The target is 3-hydroxyacyl-CoA dehydrogenase from an Actinomycetes bacterium.

Target sequence: MSHTVLTSPAEDPAEPEKLTSIDAREHFERQFTPTSLLPDPATFAMNLTRRTIEVLQGARDVTQIARWVTDDVYFSLLDQINARTRKMSLIAPGAKPRTLRNFTLTTVKISEPREGIIEACVMVSGSRRCRAVALRLEGLDNRWRASSFALL

Starting minibinder: MSFAERGEYRVVVLSDAGSMDELYENVKRIANGEEEVVVVNGEVYRREDVRAAARLALRFLEERRQ

The two are predicted to dock like this:
Amino acid sequence: MSHTVLTSPAEDPAEPEKLTSIDAREHFERQFTPTSLLPDPATFAMNLTRRTIEVLQGARDVTQIARWVTDDVYFSLLDQINARTRKMSLIAPGAKPRTLRNFTLTTVKISEPREGIIEACVMVSGSRRCRAVALRLEGLDNRWRASSFALL
Amino acid sequence: MSFAERGEYRVVVLSDAGSMDELYENVKRIANGEEEVVVVNGEVYRREDVRAAARLALRFLEERRQ
Repeated sequence: MSHTVLTSPAEDPAEPEKLTSIDAREHFERQFTPTSLLPDPATFAMNLTRRTIEVLQGARDVTQIARWVTDDVYFSLLDQINARTRKMSLIAPGAKPRTLRNFTLTTVKISEPREGIIEACVMVSGSRRCRAVALRLEGLDNRWRASSFALL
Repeated sequence: MSFAERGEYRVVVLSDAGSMDELYENVKRIANGEEEVVVVNGEVYRREDVRAAARLALRFLEERRQ
């Protein structure tokens, strides 16, 4: 599926005559992208969730998802990876780290509190555990990026 | 974790959720509790860093429980 959406940037109905200045501001400010111009948010949320869990399990390099998350989320994931390694060595010396490789994404719920902003919850089922992933997606500069990601 | 370097903080260690009801209770504790540090599923969080996410998950989980 092509994610490159070349859309009409201007809406015709009763548009203000300031389209030129709007275009200039888009070049200098972050531009929210409407949801209709982006890939399906439920599919994106599920795919990002799967990939990010793989990162947290050590099966995927965090740089492979960098373009789909904000810098804050990216560094938070790095901190989680590093903190988990350090904490496990302190709390349970000699215990093997658990790897959550066998998991299923069962349900995704989406809310769009405003255009181009998605709040999503993805349910994750492992063999003995249930977890929830909460994400916030922002349509910025013609791309979804997760500005919040938590695996609870 | 940055909290540990600045002083002592209250910590809650939540059990792994084996059911949706247990997940709901964990998420509710993260969203609404008072402890500054949360340990869940072997992961350590500052609650302030995950509170908004927990509230989001709680909204969806509460909708399912009606």

All structures and binding effects described here are computed, not measured.

## Candidate 1

L23H/Y45K/A57Y/F60I replaces Leu23, which rests on target Cys130, Arg131 and Ala132, and Tyr45, which hydrogen-bonds to the target's Leu151 backbone. In helix 2, Ala57 grazes target Cys121, Ala132 and Leu152, while Phe60 covers Lys109 and Cys121.

Predicted affinity falls, and the starting design remains the baseline. No reliable pose emerges, so the cause is unclear.

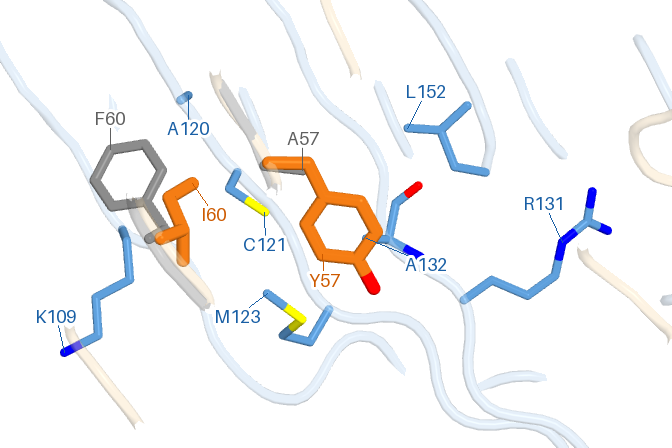
F60I and A57Y are overlaid on the earlier pose near target Lys109, Cys121 and Ala132, with old side chains gray, new ones orange and target residues blue. These views use one predicted model apiece and draw its polar contacts as dashes; the text follows the consensus of the predictions, so the two can differ.

## Candidate 2

In A17Q/A53L/F60R/R64F, the replaced Ala17 shares a backbone hydrogen bond with target Cys130, and Phe60 lies against target Lys109 and Cys121. Ala53 and Arg64 only skim the target, around Ala134 and Thr107 respectively.

The set is predicted to be strongly deleterious. The binder cannot be placed with confidence; larger side chains at the two alanine sites may crowd the interface.

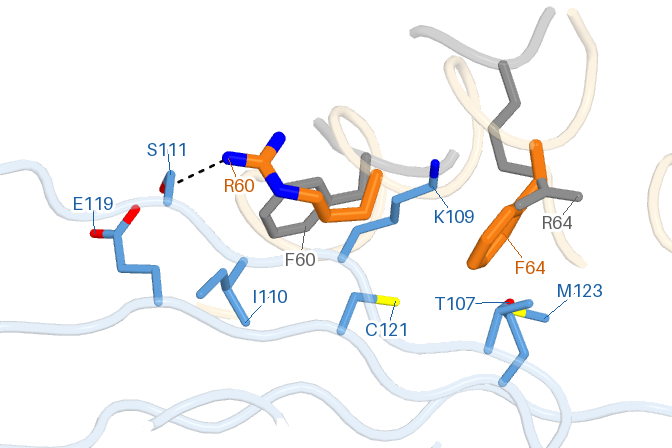
F60R and R64F are shown with target Thr107, Lys109, Cys121 and Met123.

## Candidate 3

A17L/L23I changes two residues that meet target Cys130, Ala17 through its backbone and Leu23 through packing.

Predicted affinity falls steeply, leaving no dependable pose. Both edits keep a hydrophobic side chain, which suggests that shape matters here, though either could be responsible.

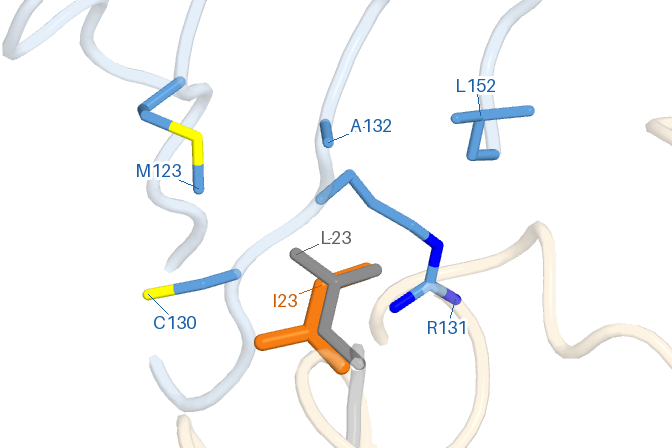
L23I is shown beside target Cys130, Arg131 and Ala132.

## Candidate 4

D16V/F60Y replaces loop residue Asp16, which forms a salt bridge with target Arg129, and adds a hydroxyl to the ring over target Lys109 and Cys121.

Predicted affinity rises sharply, and this becomes the baseline. Val16 lies against target Arg129 and Arg131, and Tyr60 against Thr107, Lys109 and Met123. Binder Tyr45 gains contact with target Leu152, while binder Asn41 loses its hold on both arginines. Packing on the arginines' aliphatic stems may be worth more than an exposed salt bridge, but the two edits cannot be separated.

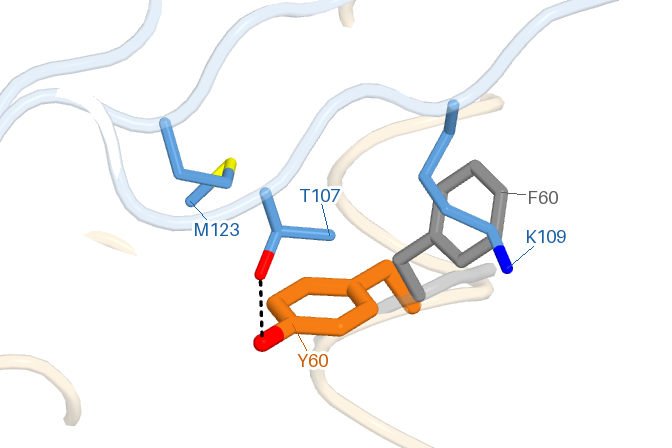
F60Y is shown with target Thr107, Lys109 and Met123, the old binder overlaid on the new pose.

## Candidate 5

M20E/V40Y alters Met20 in helix 1, which contacts target Cys130, and Val40 in strand 2, which contacts the target's terminal Leu152.

The modelled interface improves, and both edits carry forward. Tyr40 keeps the packing and adds a hydrogen bond to the Leu152 backbone, a plausible source of the gain, whereas Glu20 makes little contact. The pose also shifts: binder Val27, Leu56 and Arg59 engage target Leu152, Ala134 and Glu119 respectively, while binder Ile30 and Tyr45 lose contacts.

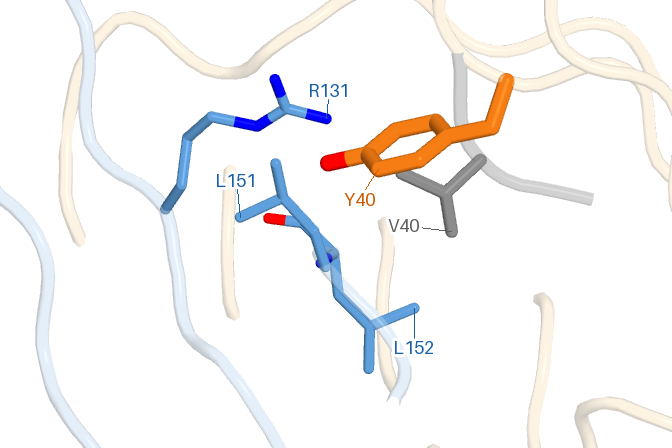
V40Y is shown with target Arg131, Leu151 and Leu152.

## Candidate 6

V16K/Y40H/A54N/E63K replaces Val16, on target Arg129 and Arg131; Tyr40, bonded to target Leu152; Ala54, just touching that leucine; and Glu63, paired with target Lys109.

This is predicted to impair binding severely. The pose is uncertain, but repulsion is a reasonable guess, since both new lysines occupy sites that faced positive target residues.

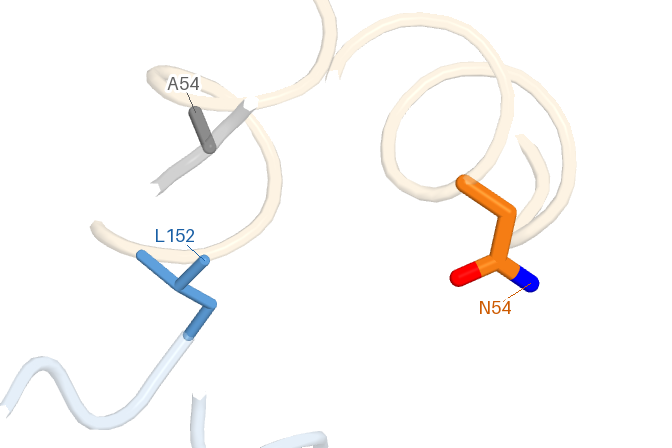
A54N is overlaid on the earlier pose beside target Leu152.

## Candidate 7

E20R/I30M/E63K/R64Q involves two marginal contacts, Glu20 near target Cys130 and Ile30 near target Leu152. Glu63 forms a salt bridge with target Lys109, and Arg64 hydrogen-bonds to target Thr107 while resting on Met123.

The modelled interface deteriorates markedly. In a shifted pose, Arg20 and Met30 pack against target Cys130 and Leu152, but Lys63 and Gln64 find no stable partner. The losses in helix 2 probably outweigh the new packing.

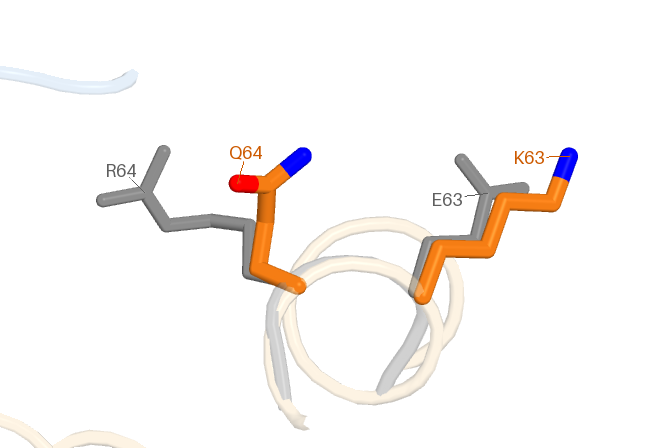
R64Q and E63K are shown with the old binder overlaid on the new pose and no target residue near enough to draw.

## Candidate 8

A17V/Y40F/E43R/R64Y changes Ala17, Tyr40 and Arg64, which hydrogen-bond to target Cys130, Leu152 and Thr107 respectively, along with Glu43, which leans on target Gln80.

Predicted affinity drops a long way. The binder moves, with Arg43 pairing with target Asp79 and binder Val11 meeting target Val73, Ser76 and Leu77. All three hydrogen bonds disappear, and the new contacts apparently cannot compensate.

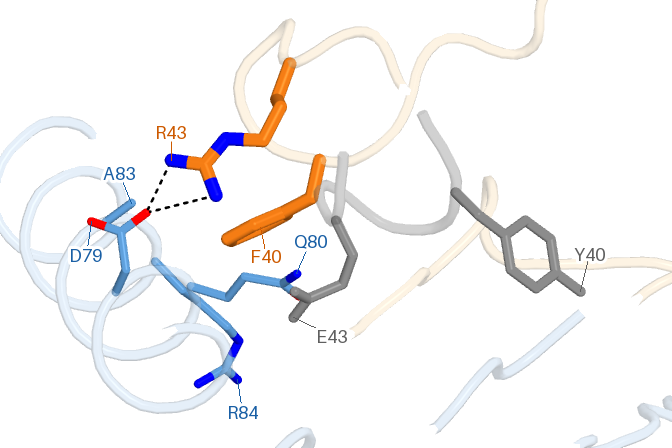
Y40F and E43R are shown near target Asp79 and Gln80, the old binder overlaid on the new pose.

## Candidate 9

A17P/G18R edits the loop where Ala17 bonds to the target's Cys130 backbone and Gly18 brushes target Arg128 and Cys130.

The pair is predicted to be neutral and is not adopted. Pro17 keeps the backbone bond, presumably through its carbonyl, since proline has no amide hydrogen. Arg18 packs against target Arg128, and binder Leu23, Tyr40 and Asn41 gain contacts too. The contacts do not explain why no benefit follows.

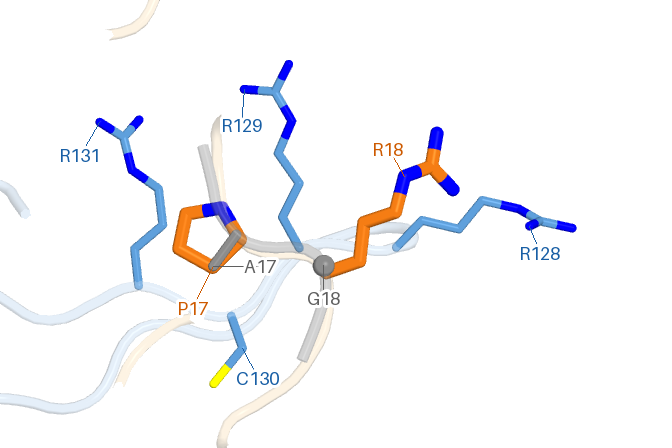
A17P and G18R are shown along target Arg128 to Arg131.

## Candidate 10

E20R/Y45F changes two lightly engaged residues, Glu20 near target Met123 and Cys130, and Tyr45 near target Gln80.

It is predicted to be very damaging, and no trustworthy pose results. Charge reversal near the target's arginine-rich stretch may contribute, but such faint contacts explain little.

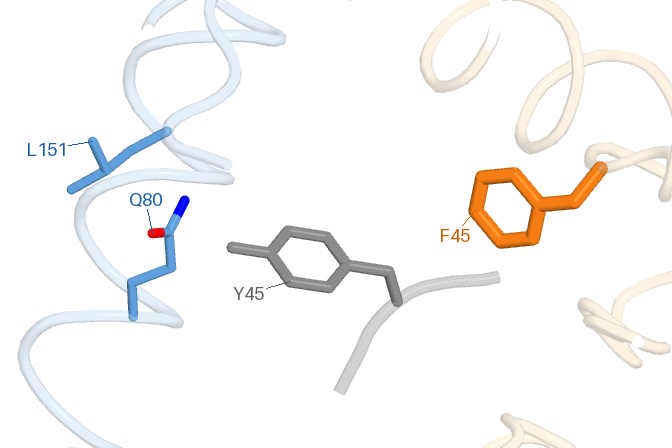
Y45F is overlaid on the earlier pose with target Gln80 and Leu151.

## Candidate 11

L23T/Y40T/N41M/L56E replaces Leu23 on target Cys130 and Arg131, Tyr40 on target Leu152, and Leu56 on target Glu119 and Ala134. Asn41 only grazes target Arg129 and Arg131.

Predicted affinity falls heavily, with no settled pose. The threonines may be too short to preserve packing, and Glu56 would put an acid beside target Glu119.

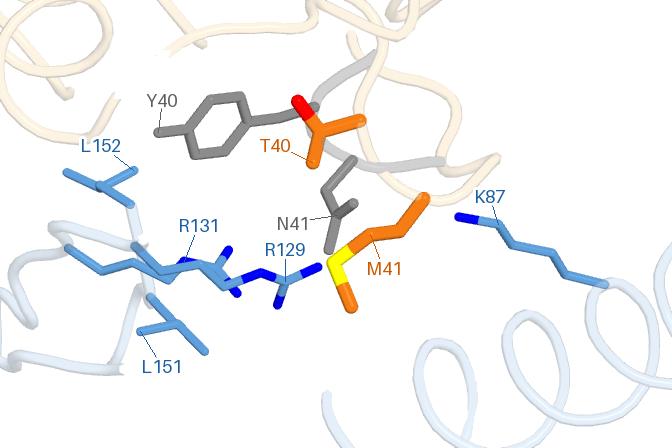
Y40T and N41M are overlaid on the earlier pose near target Lys87, Arg131 and Leu152.

## Candidate 12

E20L/L56W swaps Glu20, at the edge of target Met123 and Cys130, and Leu56, seated on target Glu119 and Ala134.

The pair is predicted to impair binding greatly. No pose is convincing, so I can only suggest that tryptophan is too bulky here or that the acid at position 20 is useful.

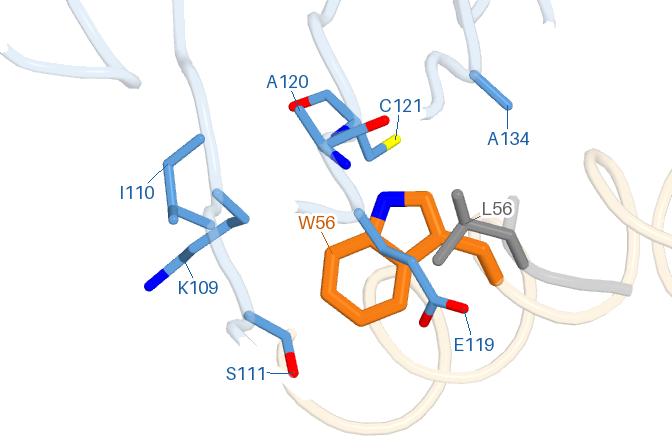
L56W is shown with target Lys109, Glu119 and Ala134.

## Candidate 13

G42D/E43L/Y60S/R64L changes Gly42, which has no stable partner, Glu43 on target Gln80, and Arg64 on target Thr107 and Met123. Tyr60 covers target Lys109, Ala120 and Cys121, and hydrogen-bonds to Ser111 and the Glu119 backbone.

The modelled interface deteriorates badly. Asp42 gains a salt bridge with target Lys87 and the other three retain some packing, but the hydrogen bonds from positions 60 and 64 vanish. Packing alone seems insufficient at those sites.

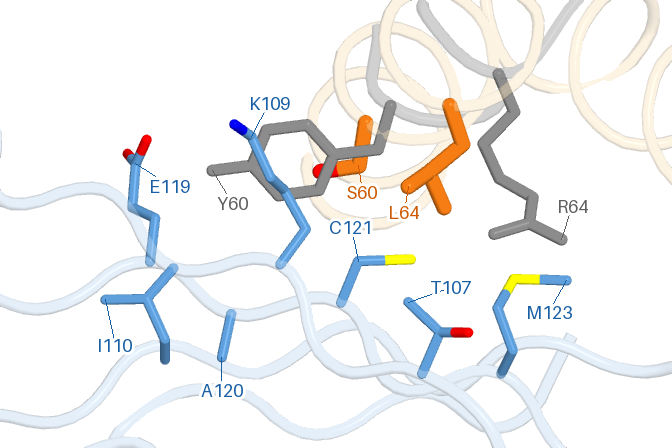
Y60S and R64L are shown with target Thr107, Lys109, Cys121 and Met123.

## Candidate 14

A17L/E43N/A53Q/R64Q replaces Ala17, Glu43 and Arg64, partners of target Cys130, Gln80 and Thr107 respectively. Ala53 sits close to target Ala134, Ser148, Ala150 and Leu152.

This combination is predicted to be highly deleterious, and its placement is unresolved. Gln53 may not fit, although A17L and R64Q both appear in earlier poor candidates.

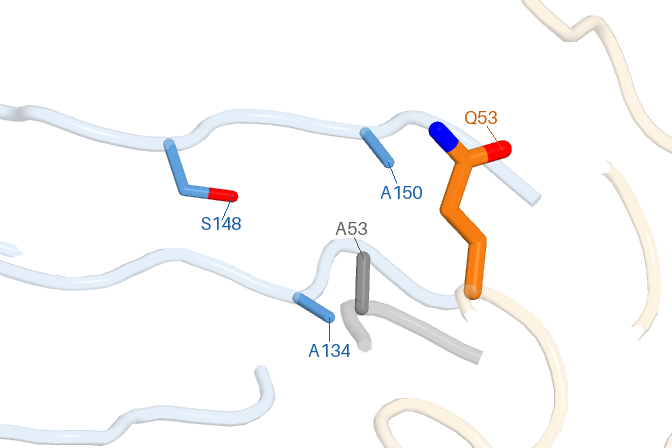
A53Q is overlaid on the earlier pose with target Ala134, Ser148 and Ala150.

## Candidate 15

A17I/N41R changes Ala17, bonded to target Cys130, and Asn41, loosely touching target Arg129 and Arg131.

Predicted affinity falls far below the baseline, without a reliable pose. A branched residue might distort the backbone pairing, and Arg41 might be repelled by the target's arginines.

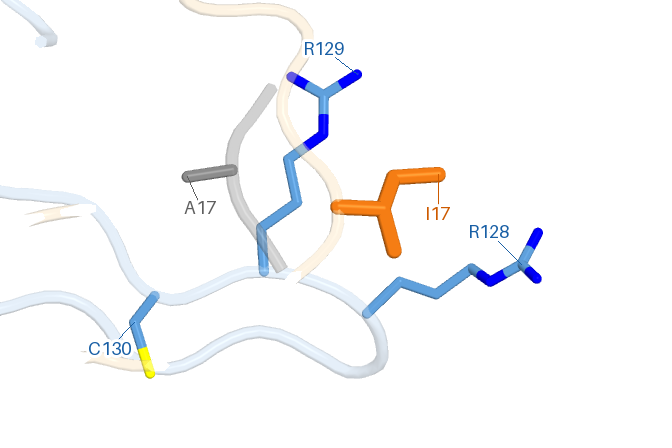
A17I is shown with target Arg128, Arg129 and Cys130.

## Candidate 16

A17P/G18R/E43V/A53S repeats the loop edits beside target Arg128 and Cys130. It also replaces Glu43, on target Gln80, and Ala53, near target Ala134 and Ser148.

The set is predicted to be beneficial and becomes the baseline. Pro17 keeps its backbone bond, Arg18 meets target Arg128, and binder Leu23 reaches target Ala132. Because the loop pair is neutral alone, the gain probably needs E43V, A53S or both. Val43 and Ser53 make the same contacts as their predecessors, so the mechanism is unclear.

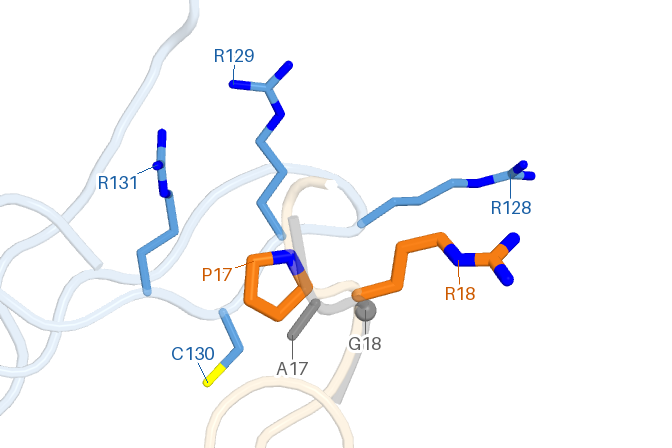
A17P and G18R are shown beside target Arg128, Arg129, Cys130 and Arg131.

## Candidate 17

I30L/L61I exchanges isomers at Ile30, which skims target Leu152, and Leu61, which presses against target Met123.

Predicted affinity falls. Leu30 remains marginal, while Ile61 largely loses Met123, suggesting that branching nearer the backbone suits this contact less well.

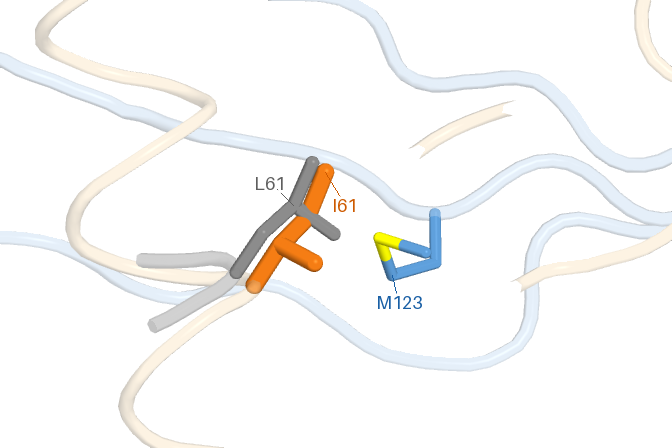
L61I is shown with target Met123.

## Candidate 18

L56V/R64F shortens Leu56, on target Glu119 and Ala134, and replaces Arg64, on target Thr107 and Met123.

The edits are predicted to be severely damaging. Val56 contacts target Lys109 and Glu119 but not Ala134, and Phe64 has no lasting contact. Binder Ser53 and Tyr60 gain some packing, yet Pro17 loses its bond to target Cys130, so changes in helix 2 may unsettle the loop too.

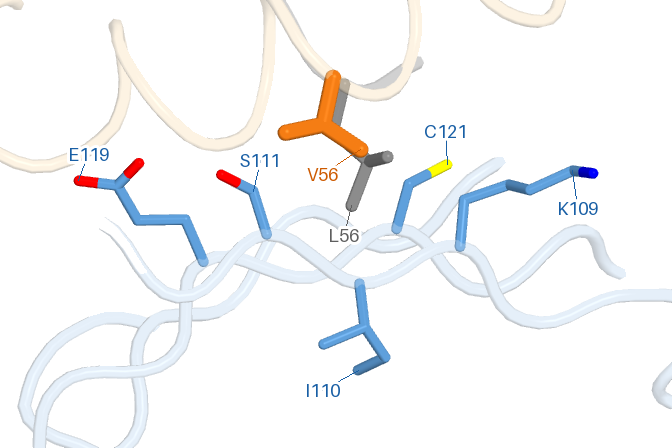
L56V is shown with target Lys109 and Glu119, the old binder overlaid on the new pose.

## What the predictions favor

Candidate 16 is the best design, with predicted binding far better than at the start. It carries D16V/A17P/G18R/M20E/V40Y/E43V/A53S/F60Y.

Final sequence: MSFAERGEYRVVVLSVPRSEDELYENVKRIANGEEEVVVYNGVVYRREDVRASARLALRYLEERRQ

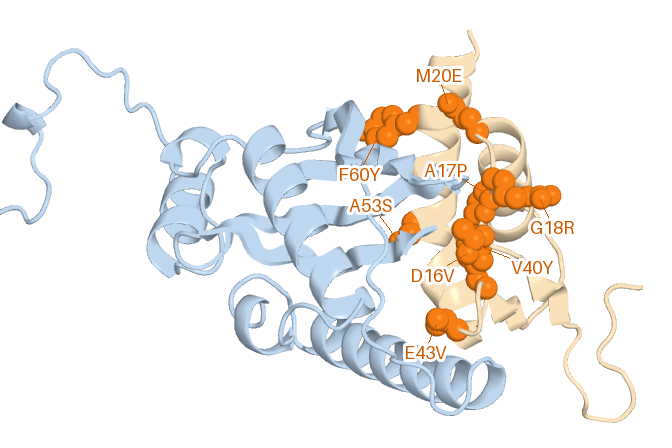
The final complex shows the target in pale blue and the binder in pale orange, with side chains that differ from the start as orange spheres.

Every candidate combines edits, so preferences at single positions are inferences. Along binder helix 2, the predictions favor close packing together with polar anchors. Tyr60 covers target Lys109, Ala120 and Cys121 while hydrogen-bonding to Ser111. Leu56 fits against target Glu119 and Ala134, and Leu61 against target Met123. Arg59 and Glu63 complement the charges of target Glu119 and Lys109. Arg64 bonds to target Thr107, and every candidate replacing it fares much worse.

Along target Arg128 to Ala132, the favored binder has valine at 16, alanine or proline at 17 for the backbone bond, and leucine at 23. Target Leu152 is covered by binder Val27 and Tyr40. Position 53 appears to suit a small residue, alanine or serine.

The predictions argue against bulky or branched residues at 17, arginine or leucine in place of Glu20, lysine at 63, and replacing Tyr40 or Tyr60. Even conservative swaps of the interface leucines accompany lower predicted affinity, and new peripheral salt bridges do not appear to make up for lost central hydrogen bonds.